The starting design is a 70-residue helical minibinder against the mitochondrial inner membrane protein Mpv17 from Glossina. All structures and binding effects here are computed, and none is measured.

Target sequence: MCNIMPKPKPCSIKSCLRPLITSGVHTGIIMTLGDFFAQTYWEKKDWDQIDLKRSLKFGAIGFVYGGPVIAFWNSMVRSAVPRRAPFFEKVIYRVVTTQVYLAPALNYGILGLSGAVKNETISKESFEKGLNYFVEVMEKNYMVWPITHALTTIIFPSTNYVKFVVLSAISIFWASYLSTTLMQ

Starting binder: MTKEEYEDLLDNLTMEEQIYVDYYINENGGEDKLFELLKKYGYSVSKVLEKTDDADFIFQAYIYDLNQII

Here is the predicted structure of the unmutated complex.
């Protein structure tokens, strides 16, 4: 039986903050590059029209919220899944719970925070303007991410640098979609 | 070390220790190798990590963890 409730643990800066910061930096870079790609490719801005502050604002959401939430989620799933379960069962559990719980939580927060940052007002109204896209984004999420997980698991059954680069590139593309939807 | 003691040790890991242990068990030598290292270094996960922690291992363990989040 899996336990979704995490156990509280004492943290040193190295043991607790390093995973959160590493995931934050990774997600922050992805979201910054995603917005930059959105401005250059989807919005077709010339070099002097590119708004780097927008890109950094989107990346900041990734650093402060997206990455840490992902790292926390991975810790919860590791705590919940029996270590001796068959590999296939562990992968299915992780993928299913991630798409049922993490994906809505990430999209909810990213959409709301993007609304607040775009309108430069941290208020319920600004947050809710971002959330107007939630259903649309969740529909696109479920068109993209389950297929991505299935294909990358088949093509890259073990962890390696190529799998990491491929998944990061797909994430940049996804972030570009979110940015074009939310930050224009 | 008993099964119960081993499971209790693994249930009380920090977030970073969880990443390294999960990588060991699933991709880097399995549970048997982890147990041998624990035995060698006095049943302390932090000491095992200190003695086996190099740049390539850290990078592979974090790539493993990041590949689990999408």
């Amino acid at each position: 039986m899996c336990n979704i409730m995490p156990k509280p643990k004492p943290c040193s800066i190295k043991s607790c903050l390093r995973p959160l910061i590493t995931s934050g930096v990774h997600t922050g870079i992805i979201m910054t590059l995603g917005d930059f790609f959105a401005q250059t490719y989807w919005e077709k801005k010339d070099w002097d029209q590119i708004d780097l502050k927008r890109s950094l604002k989107f990346g900041a959401i990734g650093f402060v919220y997206g990455g840490p939430v992902i790292a926390f989620w991975n810790s919860m799933v590791r705590s919940a899944v029996p270590r001796r379960a068959p590999f296939f069962e562990k992968v299915i559990y992780r993928v299913v719970t991630t798409q049922v719980y993490l994906a809505p939580a990430l999209n909810y927060g990213i959409l709301g925070l993007s609304g607040a940052v775009k309108n430069e007002t941290i208020s319920k109204e600004s947050f809710e303007k971002g959330l107007n896209y939630f259903v649309e984004v969740m529909e696109k999420n479920y068109m993209v991410w389950p297929i991505t997980h299935a294909l990358t698991t088949i093509i890259f059954p073990s962890t390696n640098y190529v799998k990491f680069v491929v998944l990061s590139a797909i994430s940049i593309f996804w972030a570009s979609y979110l940015s074009t939807t939310l930050m224009q | 070390m008993t099964k119960e003691e081993y499971e209790d040790l693994l249930d009380n890991l920090t977030m970073e220790e969880q990443i390294y242990v999960d990588y060991y068990i699933n991709e880097n030598g399995g549970e048997d190798k982890l147990f041998e290292l624990l035995k060698k270094y006095g049943y302390s996960v932090s000491k095992v990590l200190e003695k086996t922690d190099d740049a390539d291992f850290i990078f592979q363990a974090y790539i493993y963890d990041l590949n689990q989040i999408i």

Binder helices 2 and 5 make most of the interface. Helix 2 lies against target Arg18, Pro19 and Ser75, while helix 5 meets Thr159, Tyr161 and Phe164. Acidic residues on helices 1 and 3 pair with target Arg83 and Arg84, and the binder's tail reaches Trp145 and His149. Each mutant is built on, and compared with, the best design so far, which I'll call the reference.

## I19D

Binder Ile19, in helix 2, rests against target Pro19. In this binder, I19D is predicted to reduce binding. The mutant cannot be placed reliably on the target, so its contacts are unknown. A likely cause is that a carboxylate gives up water and gains little beside a nonpolar proline ring.

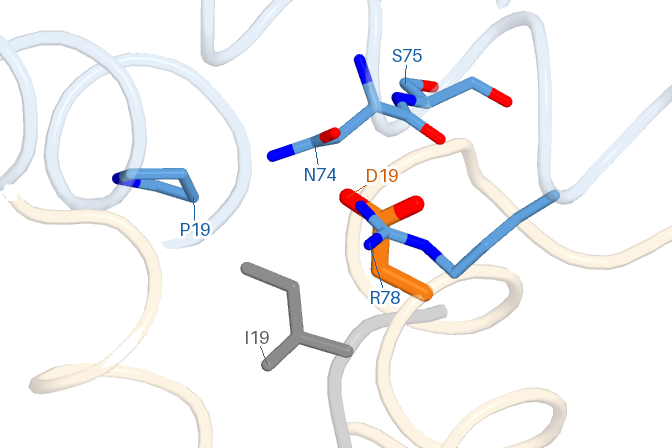
I19D laid onto the earlier design's pose near target Pro19, Ser75 and Arg78, with the old side chain gray, the new one orange and target residues blue. Throughout, dashed lines are the polar contacts of just the one model drawn; only those that persist from model to model count as bonds in the text.

## N67S

Binder Asn67, in helix 5, touches target Lys163. If you make N67S, predicted binding goes up, and the mutant becomes the reference. Serine only grazes target Thr159, Lys163, Phe164 and Leu167, so the benefit may come from an easier fit in a tight space.

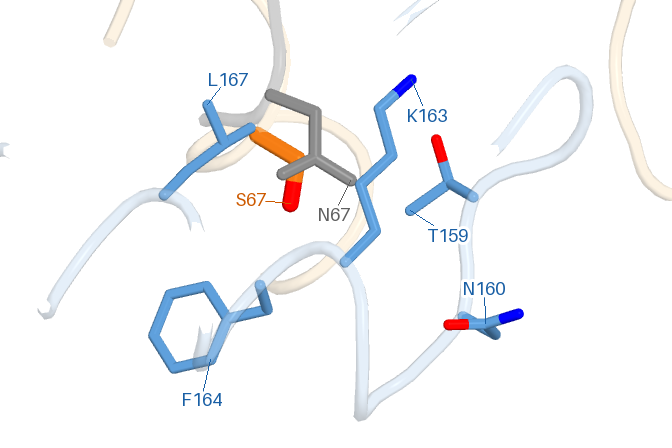
N67S beside target Thr159, Lys163, Phe164 and Leu167.

## S67Q

S67Q puts a longer amide in place of that lightly touching serine. The result is likely a poorer binder than the reference. Glutamine presses against target Thr159, Lys163, Phe164 and Leu167, and binder Asn26 and Glu27 pick up hydrogen bonds elsewhere. Extra contact evidently isn't enough, perhaps because the larger side chain crowds this spot.

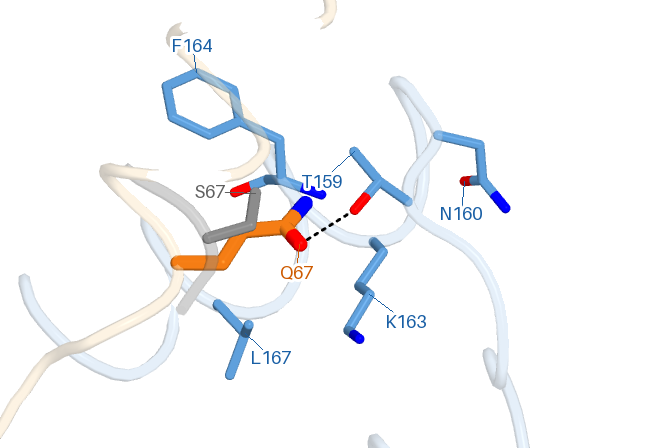
S67Q with target Thr159, Lys163, Phe164 and Leu167.

## I69P

Ile69, in the binder's tail, lies against target Asn74. I69P is predicted to be beneficial for binding, and it joins N67S in the reference. Proline contacts target Arg94, Val95 and His149 instead. Next door, binder Ile70 gains contact with the target's own Ile70 and a backbone hydrogen bond to target Gln99. Proline restricts the backbone, which plausibly holds the tail in a shape that suits this surface.

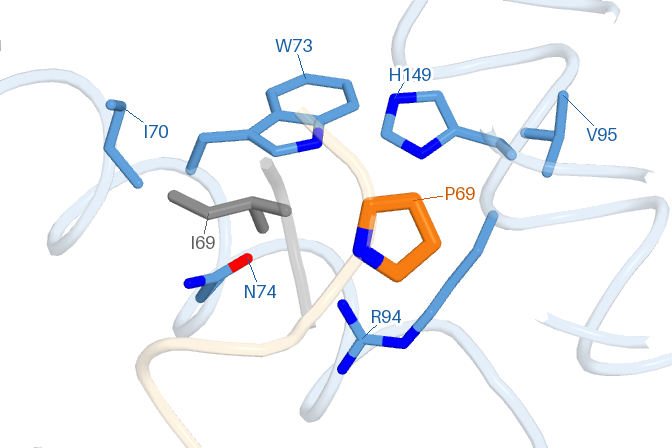
I69P among target Asn74, Arg94, Val95 and His149.

## E16R

Binder Glu16, in helix 2, sits on target Arg18 and Pro19 and forms a salt bridge with the arginine. Carrying E16R, the binder is expected to be far weaker than the reference. The new arginine touches target Lys14, Ser15 and Pro19, but puts positive charge near Arg18. Trading attraction for repulsion probably explains the drop.

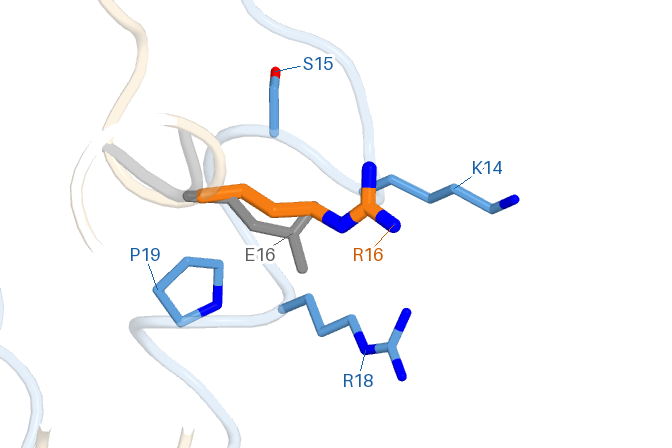
E16R near target Lys14, Ser15, Arg18 and Pro19.

## S67F

Binder Ser67 skims the target patch around Lys163 and Phe164. In this binder, S67F sharply reduces predicted binding. No dependable bound arrangement emerges, but the series suggests a size limit: serine does better than asparagine or glutamine, and the bulky ring fares badly.

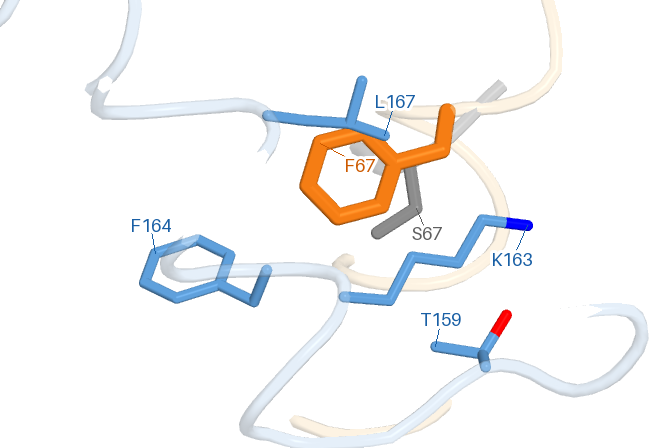
S67F with target Thr159, Lys163, Phe164 and Leu167.

## T14D and Q60M

Binder Thr14, in the loop before helix 2, contacts target Ser15, while Gln60 in helix 5 just brushes target Tyr161. If you make T14D and Q60M together, computed binding goes up, and both are carried forward.

Asp14 hydrogen-bonds to target Ser15, and Met60 lays its flexible, nonpolar chain against target Thr159 and Tyr161. Elsewhere, binder Asp22 gains a salt bridge to target Arg94, and Glu27 and Asp65 gain hydrogen bonds to target Thr159 and Asn74, though some other contacts go. Either mutation could be responsible, since neither is tested alone.

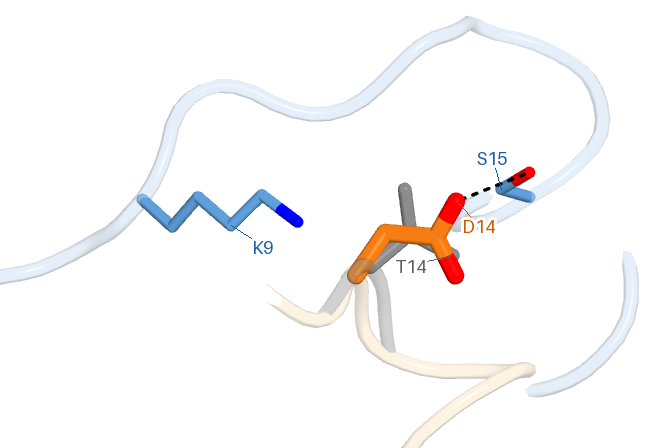
T14D beside target Lys9 and Ser15.

## K3E

Binder Lys3, in helix 1, sits close to the like-charged target Arg84. K3E gives a poorer predicted binder than the reference. The salt bridge you would expect with Arg84 does form, but binder Gln18 loses its hydrogen bond to target Ser79, and Leu66 and Pro69 lose contact with target Thr22 and Thr98. Those distant losses may outweigh the local gain.

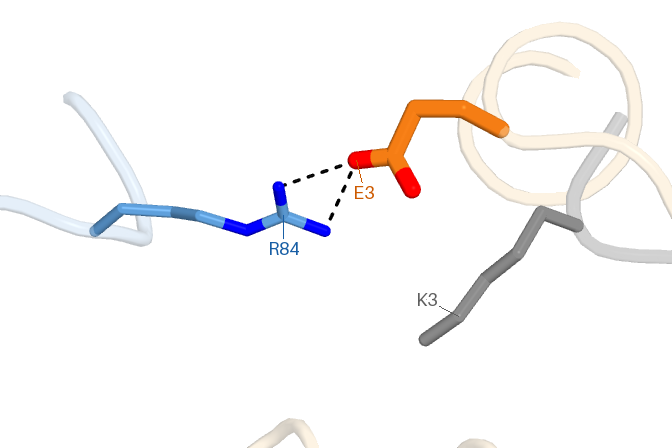
K3E next to target Arg84.

## L10K

Binder Leu10, also in helix 1, leans on target Arg83. L10K is likely detrimental to binding relative to the reference. Lysine keeps no consistent contact with the target. Presumably a nonpolar side chain can lie along the arginine, whereas a positive one is pushed away.

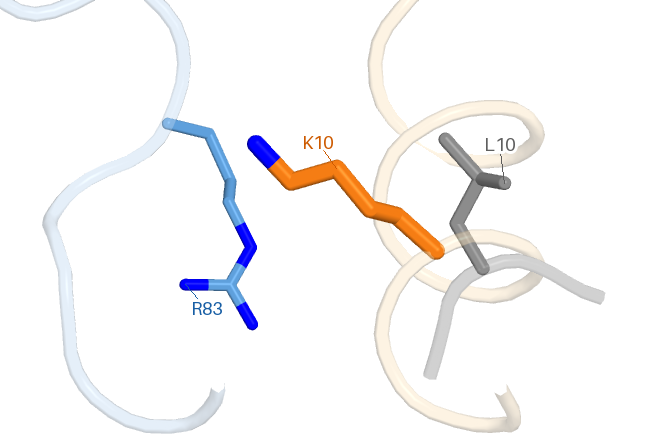
L10K next to target Arg83.

## Q68D

Gln68, in the binder's tail, hydrogen-bonds to target Arg94. With Q68D, the binder is predicted to be weaker than the reference. Asp68 forms a salt bridge with Arg94, but binder Asp22 loses its own, and Asp65 loses its hydrogen bonding to target Asn74. The new carboxylate seems to compete for an arginine that already has a partner.

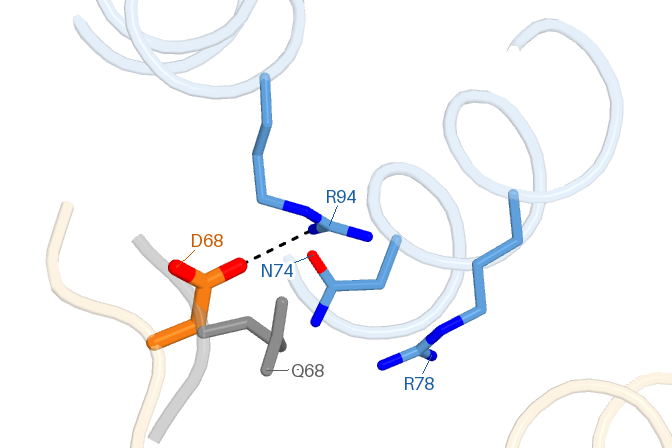
Q68D with target Asn74, Arg78 and Arg94.

## M60S and Y64K

In binder helix 5, Met60 covers target Thr159 and Tyr161, and Tyr64 also contacts Thr159. Together, M60S and Y64K greatly reduce modelled binding. Ser60 hardly reaches Tyr161, although Lys64 still touches Thr159. Binder Asp22 and Asn26 also lose their links to target Arg94 and Lys90. Thinner packing and added positive charge near a basic surface are both plausible causes, and this mutant can't separate them.

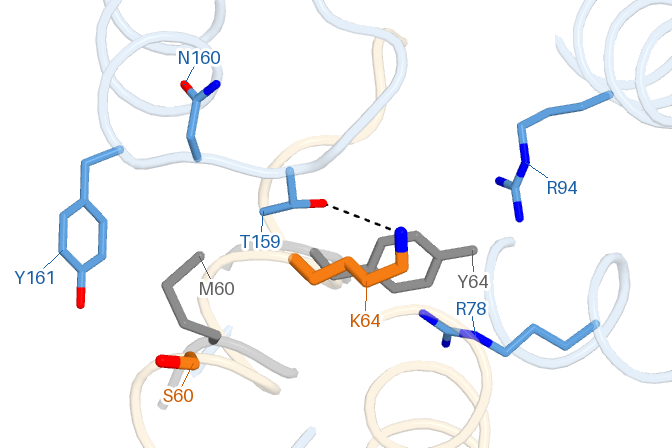
M60S and Y64K with target Arg78, Arg94, Thr159 and Tyr161.

## L10V

Back in helix 1, binder Leu10 lies along target Arg83. If you make L10V, predicted binding stays about the same, and the reference keeps leucine. Valine preserves the Arg83 contact, suggesting that nonpolar character matters more here than exact size.

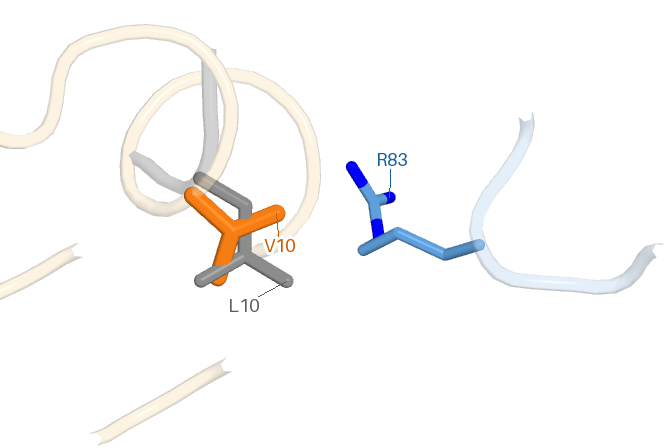
L10V beside target Arg83.

## E16P

Besides its salt bridge to target Arg18, binder Glu16 shares a backbone hydrogen bond with target Ser15. E16P is expected to make a poorer binder than the reference. Proline still touches target Ser15 and Pro19, but has neither a charge nor a backbone NH, and both polar interactions disappear. That is the likely cost, along with lost packing by binder Met15 and Leu66.

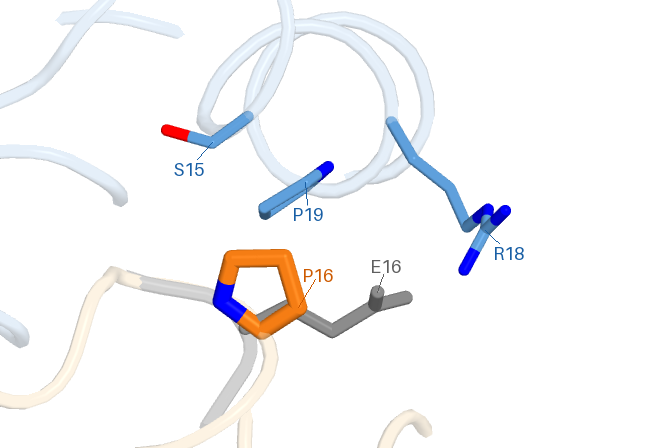
E16P near target Ser15, Arg18 and Pro19.

## Q68R

Q68R replaces the tail glutamine that hydrogen-bonds to target Arg94. It is predicted to be detrimental to binding. The arginine contacts Arg94 but brings like charge close to it and to target Arg78. As with Q68D, binder Asp22 and Asp65 lose their bonds to target Arg94 and Asn74, so either charge appears to upset this network.

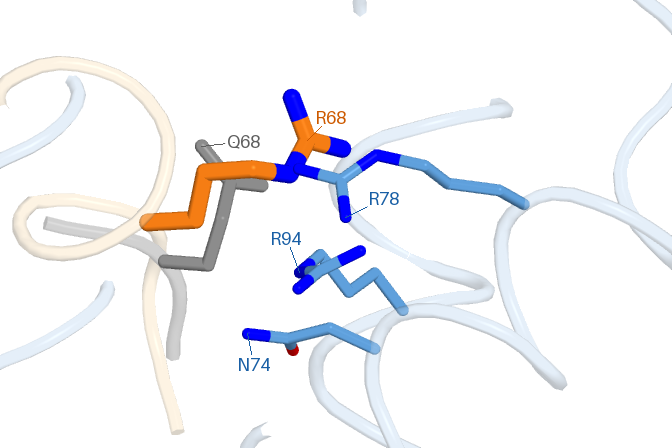
Q68R with target Asn74, Arg78 and Arg94.

## M15K and M60D

Binder Met15, in helix 2, nestles among target Pro19, Leu20, Ala71 and Ser75, while Met60 rests on target Thr159 and Tyr161. Carrying M15K and M60D, the binder is computed to be weaker than the reference. Lys15 makes only glancing contacts. Asp60 hydrogen-bonds to Tyr161 but no longer covers Thr159. I suspect lysine suits its largely nonpolar surroundings poorly, though either mutation could be to blame.

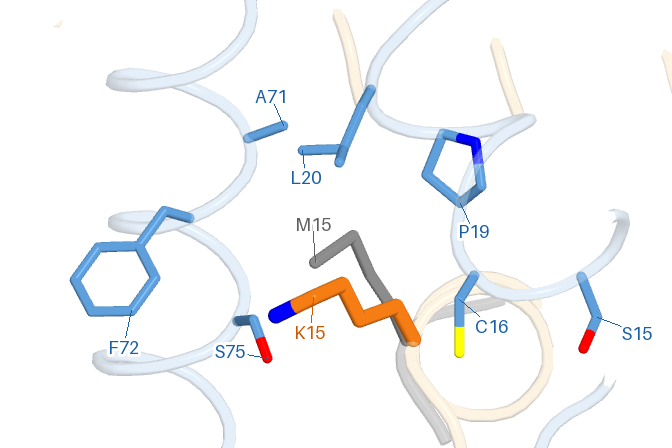
M15K among target Pro19, Leu20, Ala71, Phe72 and Ser75.

## L66Y

Binder Leu66, in helix 5, fits against target Thr22, Ser23, His26 and Phe164. In this binder, L66Y lowers predicted binding. Tyrosine keeps those neighbours and adds hydrogen bonds to Thr22 and Ser23, but binder Gln18 loses packing against target Ser75 and its bond to Ser79. The larger ring may shift how the binder sits.

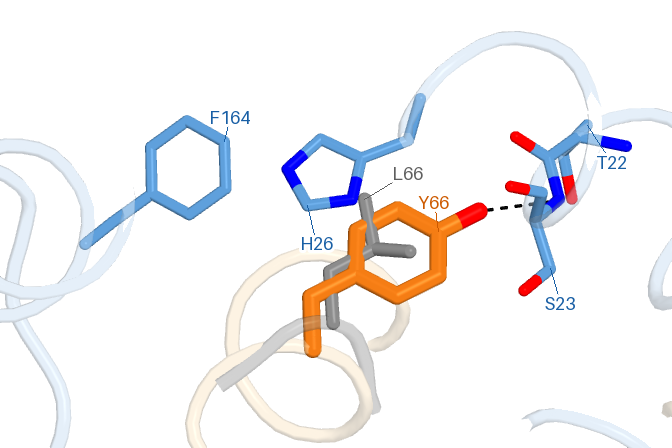
L66Y against target Thr22, Ser23, His26 and Phe164.

## What the predictions favor

The best design carries T14D, Q60M, N67S and I69P. It is predicted to bind far better than the start, with a confidently modelled interface.

Final binder: MTKEEYEDLLDNLDMEEQIYVDYYINENGGEDKLFELLKKYGYSVSKVLEKTDDADFIFMAYIYDLSQPI

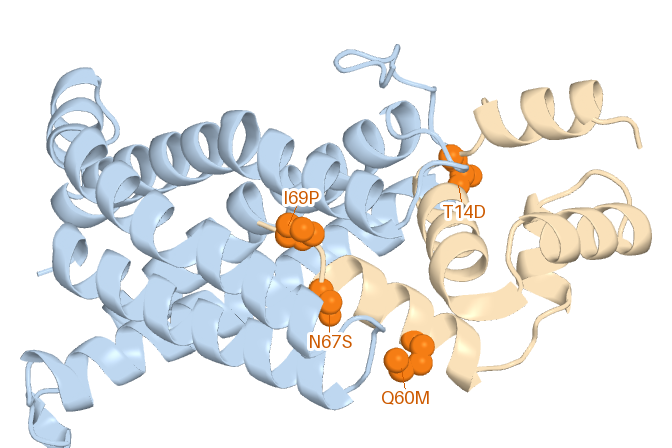
The final complex, with the target pale blue, the binder pale orange and side chains that differ from the start as orange spheres.

This target presents many arginines, and the predictions favor keeping the binder's acids paired with them. The clearest cases are Glu16 opposite target Arg18 and Asp22 opposite Arg78 and Arg94, with a neutral glutamine at binder position 68. They also favor nonpolar binder residues: leucine or valine at 10, isoleucine at 19 and leucine at 66. Methionines at 15 and 60, aspartate at 14 and tyrosine at 64 look suitable too, though that evidence comes only from paired mutations. Position 67 does best with a small serine, and the tail with proline at 69.

The things to avoid are positive charge beside the target's arginines, charged residues on its nonpolar patches, and extra bulk at binder positions 66 and 67. A new salt bridge or hydrogen bond can still lower predicted binding when existing contacts are lost, so check the whole interface before keeping one.